User: The target is an aminopeptidase P family N-terminal domain-containing protein from a Mesorhizobium species.

Target sequence: MNEPTNSGMDFPVEEYRTRLQRTQEEMAKHDLPVLLLHQPENIQYLTGLDSGAGFFSYHAVAVPSHGDPVLILRDVEIPAAHVTSWVRSHTSYA

Starting nanobody, numbered sequentially along the chain: DVQLQASGGGSVQAGGSLRLSCVASQNLSDDALLGWYRQVPGSQRERVALILGVLTTYAGSVEGRFTISRDNAKNSIYLQMNNLKPEDSAVYYCRADDDGDYWGQGTQVTVSS

Backbone model:
Amino acid sequence: MNEPTNSGMDFPVEEYRTRLQRTQEEMAKHDLPVLLLHQPENIQYLTGLDSGAGFFSYHAVAVPSHGDPVLILRDVEIPAAHVTSWVRSHTSYA
Amino acid sequence: DVQLQASGGGSVQAGGSLRLSCVASQNLSDDALLGWYRQVPGSQRERVALILGVLTTYAGSVEGRFTISRDNAKNSIYLQMNNLKPEDSAVYYCRADDDGDYWGQGTQVTVSS
Repeated sequence: MNEPTNSGMDFPVEEYRTRLQRTQEEMAKHDLPVLLLHQPENIQYLTGLDSGAGFFSYHAVAVPSHGDPVLILRDVEIPAAHVTSWVRSHTSYA
Repeated sequence: DVQLQASGGGSVQAGGSLRLSCVASQNLSDDALLGWYRQVPGSQRERVALILGVLTTYAGSVEGRFTISRDNAKNSIYLQMNNLKPEDSAVYYCRADDDGDYWGQGTQVTVSS
């Protein structure tokens, strides 16, 4: 077993990768090169991220039509991303 | 061909709410791209909200205030607009890209300060 298991994730990494692949197929069908998702439910659906709703911080995920998404988070939320999300690409701010 | 009929626009004071409706002449598939766009005279049409499958995305300027939804039984797409601001004034167009890219003819929203 080569994949690390994040104990805070709701689903296996394979489930999130399947959701991403389907999303990217639909994006390509409609000529959408990137989506920027801000809704917590949509971010969690694709990435697993669960960073605590009480802070009202700007959260986003940039989803390219190919390749891995990038989480846009505050620096203080990165530990939660490592526990709840399979996504390793982050852009953070203070 | 799919025909889209947009309605629900009108005049409202800042802070108010409106609900736009868009009725399609035939069923839209579950994987159709559905959306609302807006345009003020002299500007490019800008994306307001999209549905793509289970995902929804919003322009940053309307995030938290607007909600896009669909009702498959009524072949309808909705935009609930809360806490309206004068800069939300525009003609709003619905879109469906489902075996062809279709647009409604628009409904005017005017928000007074």

All structures and binding effects here are computed, not measured.

What does G53L+T57D do in the binder's CDR2? Gly53 has no steady contact, and Thr57 hydrogen-bonds to the backbone of target Leu36.

Reply: Predicted affinity is higher, and this becomes the working design. Leu53 rests against Arg22 and Glu26 on a target helix, while Asp57 keeps the backbone bond and adds contact with target Leu35. Binder Leu33 also reaches target Leu32, and binder Glu63 bonds to target Gln39. Leucine plausibly covers surface that glycine leaves bare, but the credit belongs to the pair.

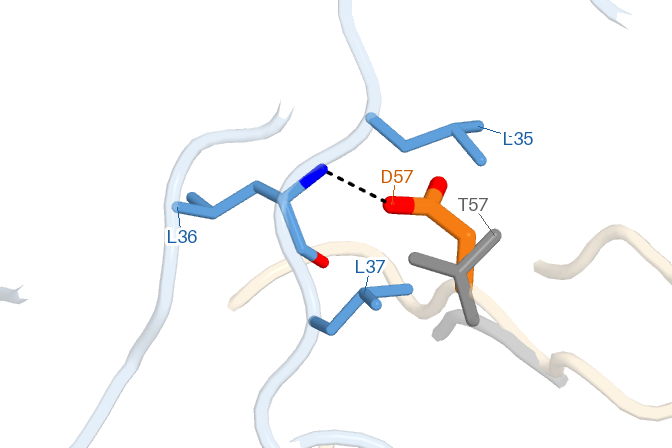
T57D beside target Leu35, Leu36 and Leu37, with the old side chain gray, the new one orange and target residues blue. The close-ups each come from a single predicted structure, whose polar contacts are dashed; only those that persist from model to model count as bonds in the text.

User: What about L55Y? This CDR2 leucine sits against target Thr23, Leu37, Asn42 and Leu46.

Reply: Predicted binding is greatly reduced, and no reliable pose emerges. The leucine lies where two helices and a strand meet, a largely nonpolar spot that may not accommodate a long ring tipped with a hydroxyl.

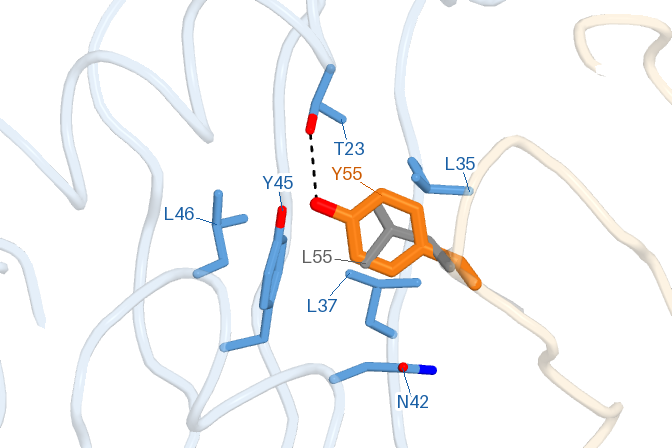
L55Y with target Thr23, Leu37, Asn42 and Leu46.

User: And L55F, replacing the same leucine among those four target residues?

Reply: It ranks far lower. Phe55 keeps all four neighbors and adds target Leu35 and Tyr45. However, binder Thr56 trades a hydrogen bond to target Asn42 for one to Gln39, and binder Tyr58 and Glu63 lose their Gln39 contacts. The ring probably shifts the loop, so touching more residues need not mean fitting better.

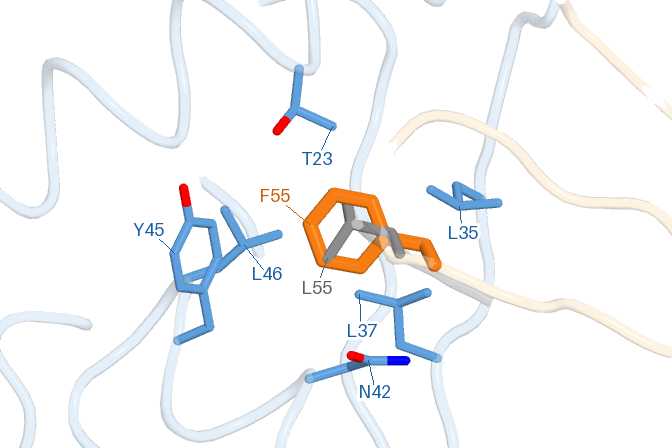
L55F with target Thr23, Leu35, Leu37, Asn42, Tyr45 and Leu46.

User: How does V54F fare? Val54, also in CDR2, leans on target Tyr45.

Reply: This change is predicted to stabilize the complex, and it joins G53L+T57D in the working design. Phe54 has the same partner, and a ring likely covers the tyrosine more broadly than valine can. The gain comes even though binder Leu55 loses contact with target Leu46, and binder Tyr58 and Glu63 loosen from target Gln39.

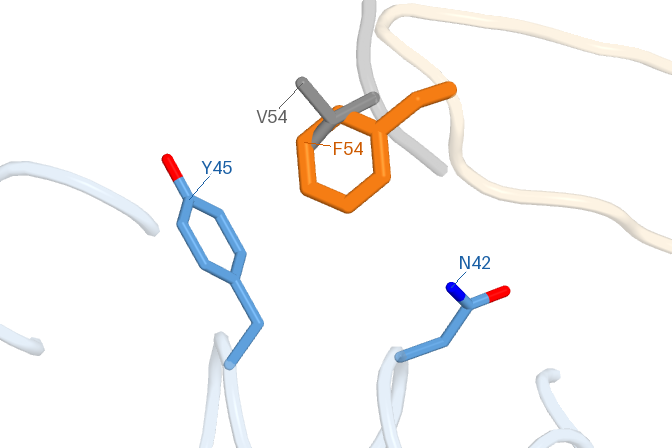
V54F with target Asn42 and Tyr45.

User: What happens with D97I in CDR3? Asp97 lies against target His30 and hydrogen-bonds to it.

Reply: The design ranks far lower, with no dependable placement on the target. Isoleucine's side chain cannot hydrogen-bond, and its nonpolar, branched shape may be a poor match for the histidine.

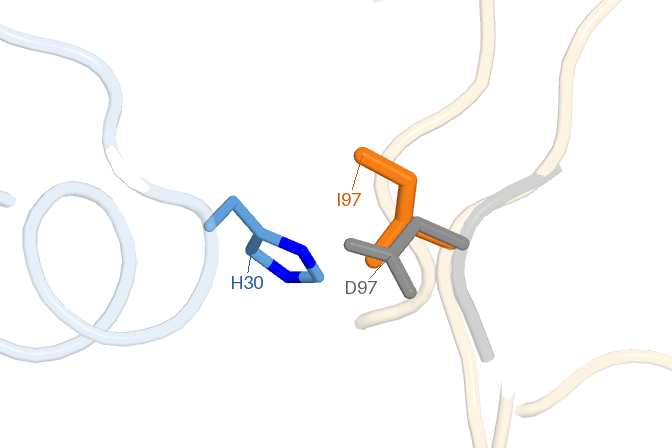
D97I overlaid on the working design's pose, with target His30.

User: Consider D31W+D57F. In CDR1, Asp31 makes a backbone hydrogen bond with target His30 and lies near the like-charged target Glu26. Asp57 touches target Leu35 and bonds to the Leu36 backbone.

Reply: Predicted affinity is much lower, and the complex cannot be modelled with confidence. Two small acids become bulky aromatics, so crowding at either site could outweigh any relief of charge repulsion.

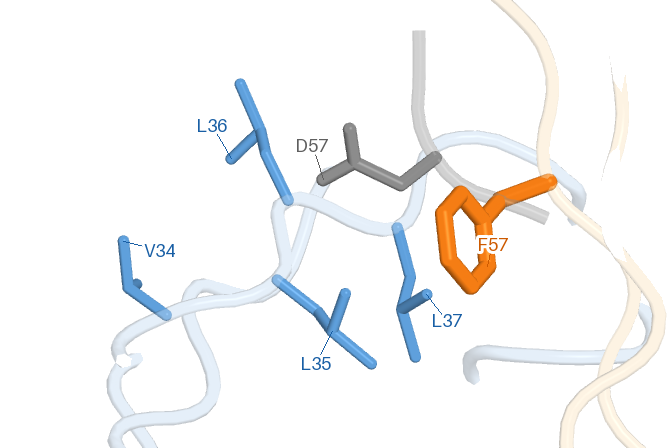
D57F with target Val34, Leu35, Leu36 and Leu37.

User: What about T56S+D97S? Thr56 in CDR2 makes both a backbone and a side-chain hydrogen bond to target Asn42, and Asp97 bonds to target His30.

Reply: Predicted binding is reduced. Ser56 keeps only the backbone bond, and Ser97 hardly reaches His30. Threonine's methyl may help aim its hydroxyl, and serine may be too short at 97, though the two effects cannot be separated.

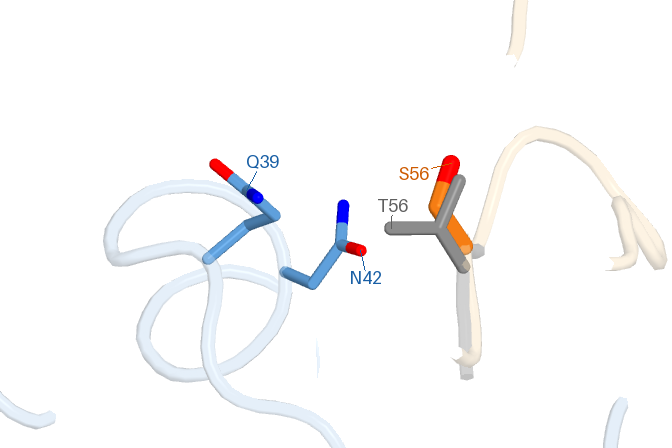
T56S with target Gln39 and Asn42.

User: And D97Q alone, at the aspartate that bonds to target His30?

Reply: Predicted binding is essentially unchanged, and the working design keeps Asp97. Gln97 only grazes His30, while binder Asp57 gains contact with target Leu36. Neither the charge nor the hydrogen bond at 97 appears indispensable, so isoleucine's cost may owe more to its shape or lack of polarity.

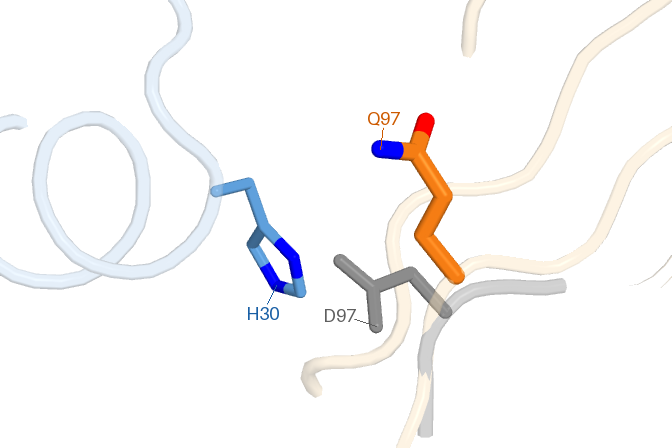
D97Q with target His30.

User: How does D57E+D97N do? Asp57 meets target Leu35 and the Leu36 backbone, and Asp97 bonds to target His30.

Reply: The pair is predicted to destabilize the complex sharply. Glu57 keeps both contacts, Asn97 touches His30 without the hydrogen bond, and binder Asp31 forms a salt bridge with target Lys29. These contacts do not explain so large a drop, especially as glutamine gives up the same bond at no evident cost.

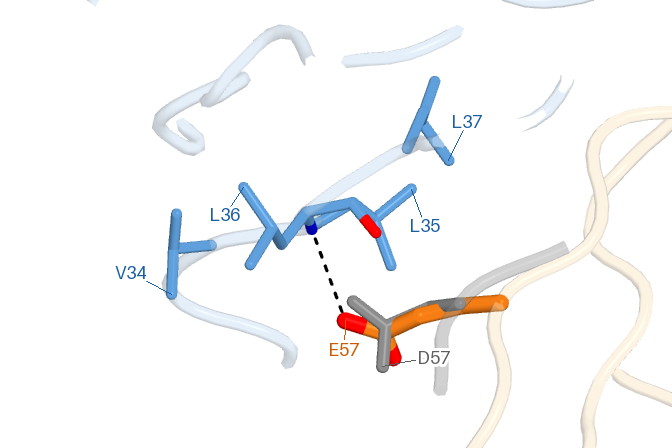
D57E with target Val34, Leu35, Leu36 and Leu37.

User: What does D31S+L33I do in CDR1? Asp31 sits near target Glu26 and has its backbone bond with target His30, which Leu33 also presses against.

Reply: It ranks far lower and yields no trustworthy pose. Serine removes a like charge, but isoleucine branches closer to the backbone than leucine does. Either change might reshape the loop where it meets His30.

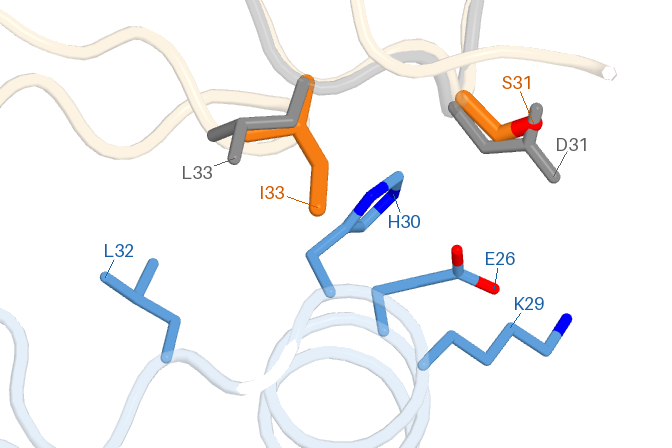
D31S+L33I overlaid on the working design's pose, with target Glu26, Lys29, His30 and Leu32.

User: And L55I? In the working design, Leu55 touches target Thr23, Leu37 and Asn42.

Reply: Predicted affinity falls steeply. Ile55 keeps Thr23 and Leu37 and reaches target Leu46, but loses Asn42. Since the two side chains are equal in size and similarly hydrophobic, the site seems to select for leucine's shape.

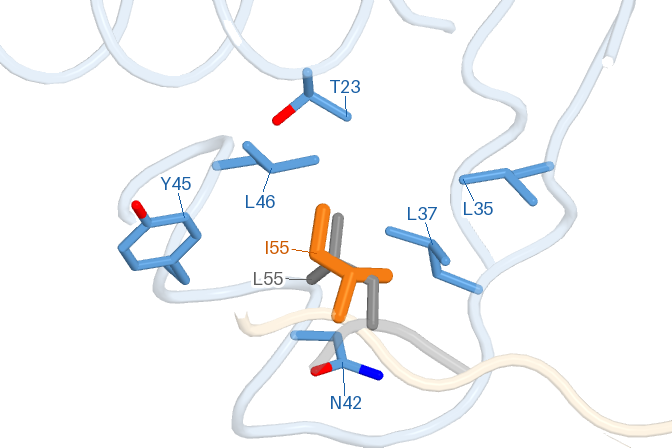
L55I with target Thr23, Leu37, Asn42 and Leu46.

User: What about D57Y, replacing the aspartate that touches target Leu35 and bonds to the Leu36 backbone?

Reply: This change is predicted to destabilize the complex severely, and no convincing pose is found. A short polar side chain can tuck beside a strand and bond to its backbone, whereas a ring probably lacks room. That could also account for the D31W+D57F result, though it does not clear the tryptophan.

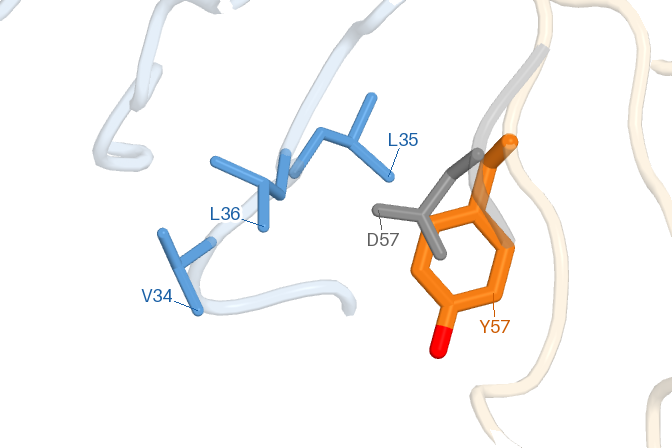
D57Y with target Val34, Leu35 and Leu36.

User: How does D31G+L33K fare? Both Asp31 and Leu33 contact target His30, with Asp31 also near target Glu26.

Reply: Predicted binding is much reduced, and the binder's position is uncertain. Glycine may make CDR1 too flexible, and lysine puts a charge where a nonpolar side chain meets the histidine. Either could be responsible.

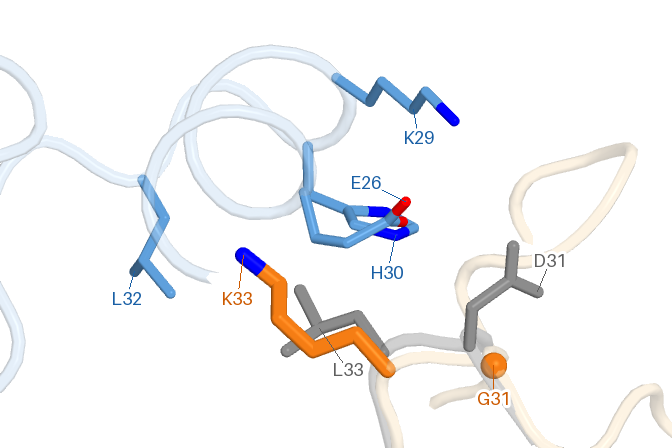
D31G+L33K overlaid on the working design's pose, with target Glu26, Lys29, His30 and Leu32.

User: What happens with Y58W? Tyr58 in CDR2 only brushes target Leu36 and Gln39.

Reply: The design ranks lower. Trp58 lies against target His38 and Gln39 and hydrogen-bonds to His38. Binder Arg47 gains a bond to the target Val34 backbone, and binder Thr56 gains one to Gln39, but the binder's framework Glu63 loses contact with His38. Tryptophan may displace that glutamate, though the contacts alone do not explain the net loss.

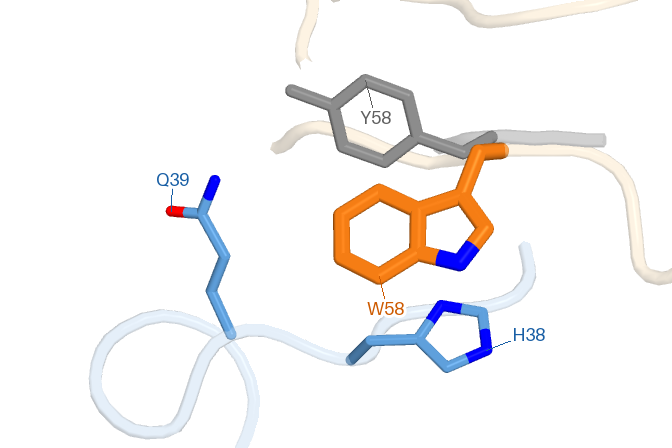
Y58W with target His38 and Gln39.

User: And T56R+D97S? Thr56 bonds twice to target Asn42, and Asp97 bonds to target His30.

Reply: Predicted affinity is far lower, with no reliable model of the complex. T56S+D97S shares the serine at 97 and loses less, which points to arginine for the extra cost. Its long, charged side chain likely cannot fit where threonine meets Asn42.

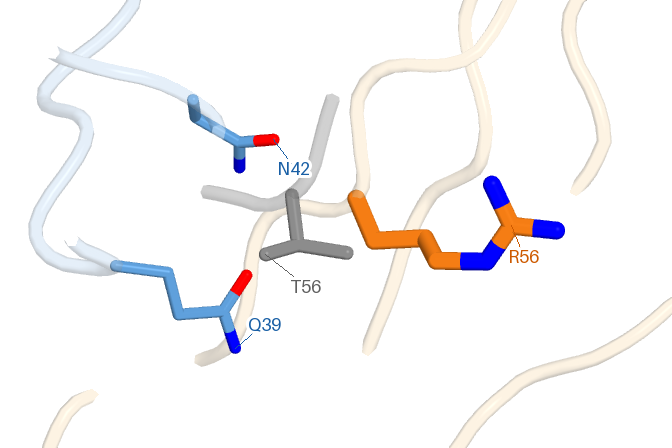
T56R with target Gln39 and Asn42.

User: What about L55V+D97E? Leu55 nestles among target Thr23, Leu37 and Asn42, and Asp97 bonds to target His30.

Reply: It ranks far lower, and its pose is unresolved. Valine is shorter than leucine and branches like isoleucine, so it may fill the site poorly. Glutamate's extra length could contribute too, as neither change is tested alone.

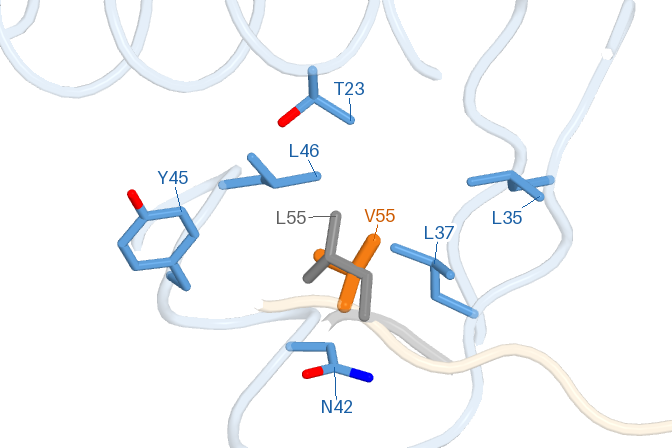
L55V with target Thr23, Leu37, Asn42 and Leu46.

User: Which design is best overall?

Reply: The working design, G53L+V54F+T57D, ranks far higher than the start, and its predicted interface is moderately confident.

Its sequence is: DVQLQASGGGSVQAGGSLRLSCVASQNLSDDALLGWYRQVPGSQRERVALILLFLTDYAGSVEGRFTISRDNAKNSIYLQMNNLKPEDSAVYYCRADDDGDYWGQGTQVTVSS

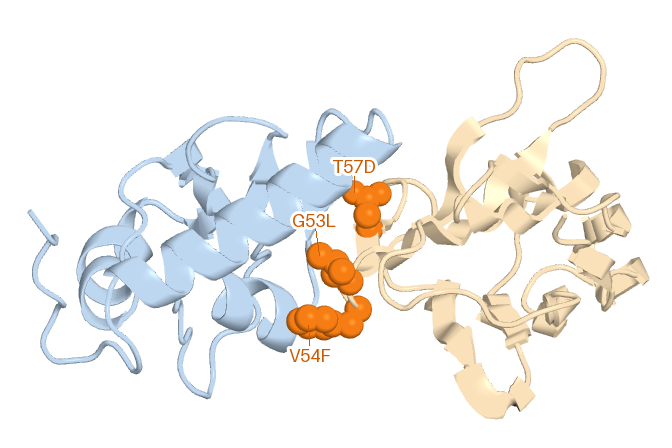
The whole final complex, with the target pale blue, the binder pale orange and the side chains that differ from the start as orange spheres.

User: What does this target want from a binder?

Reply: The predictions favor an interface carried mainly by CDR2, with a hydrophobic stretch followed by short polar residues. Binder Leu50 meets target Leu32, Leu52 and Leu53 cover the helix around target Arg22, Glu26 and Met27, and an aromatic at 54 suits target Tyr45. Position 55 favors leucine against target Thr23, Leu37 and Asn42. Threonine at 56 bonds to target Asn42, and a short polar residue at 57, aspartate in the best design, bonds to the target Leu36 backbone.

Around target His30, the predictions favor keeping binder Asp31 and Leu33, although these are only changed in pairs, and aspartate or glutamine at 97. They disfavor rings or early branching at 55, arginine at 56, a ring at 57, tryptophan at 58 and isoleucine at 97. Added bulk is predicted to help at 54 and perhaps at 53, but elsewhere extra contacts are no substitute for a side chain that fits.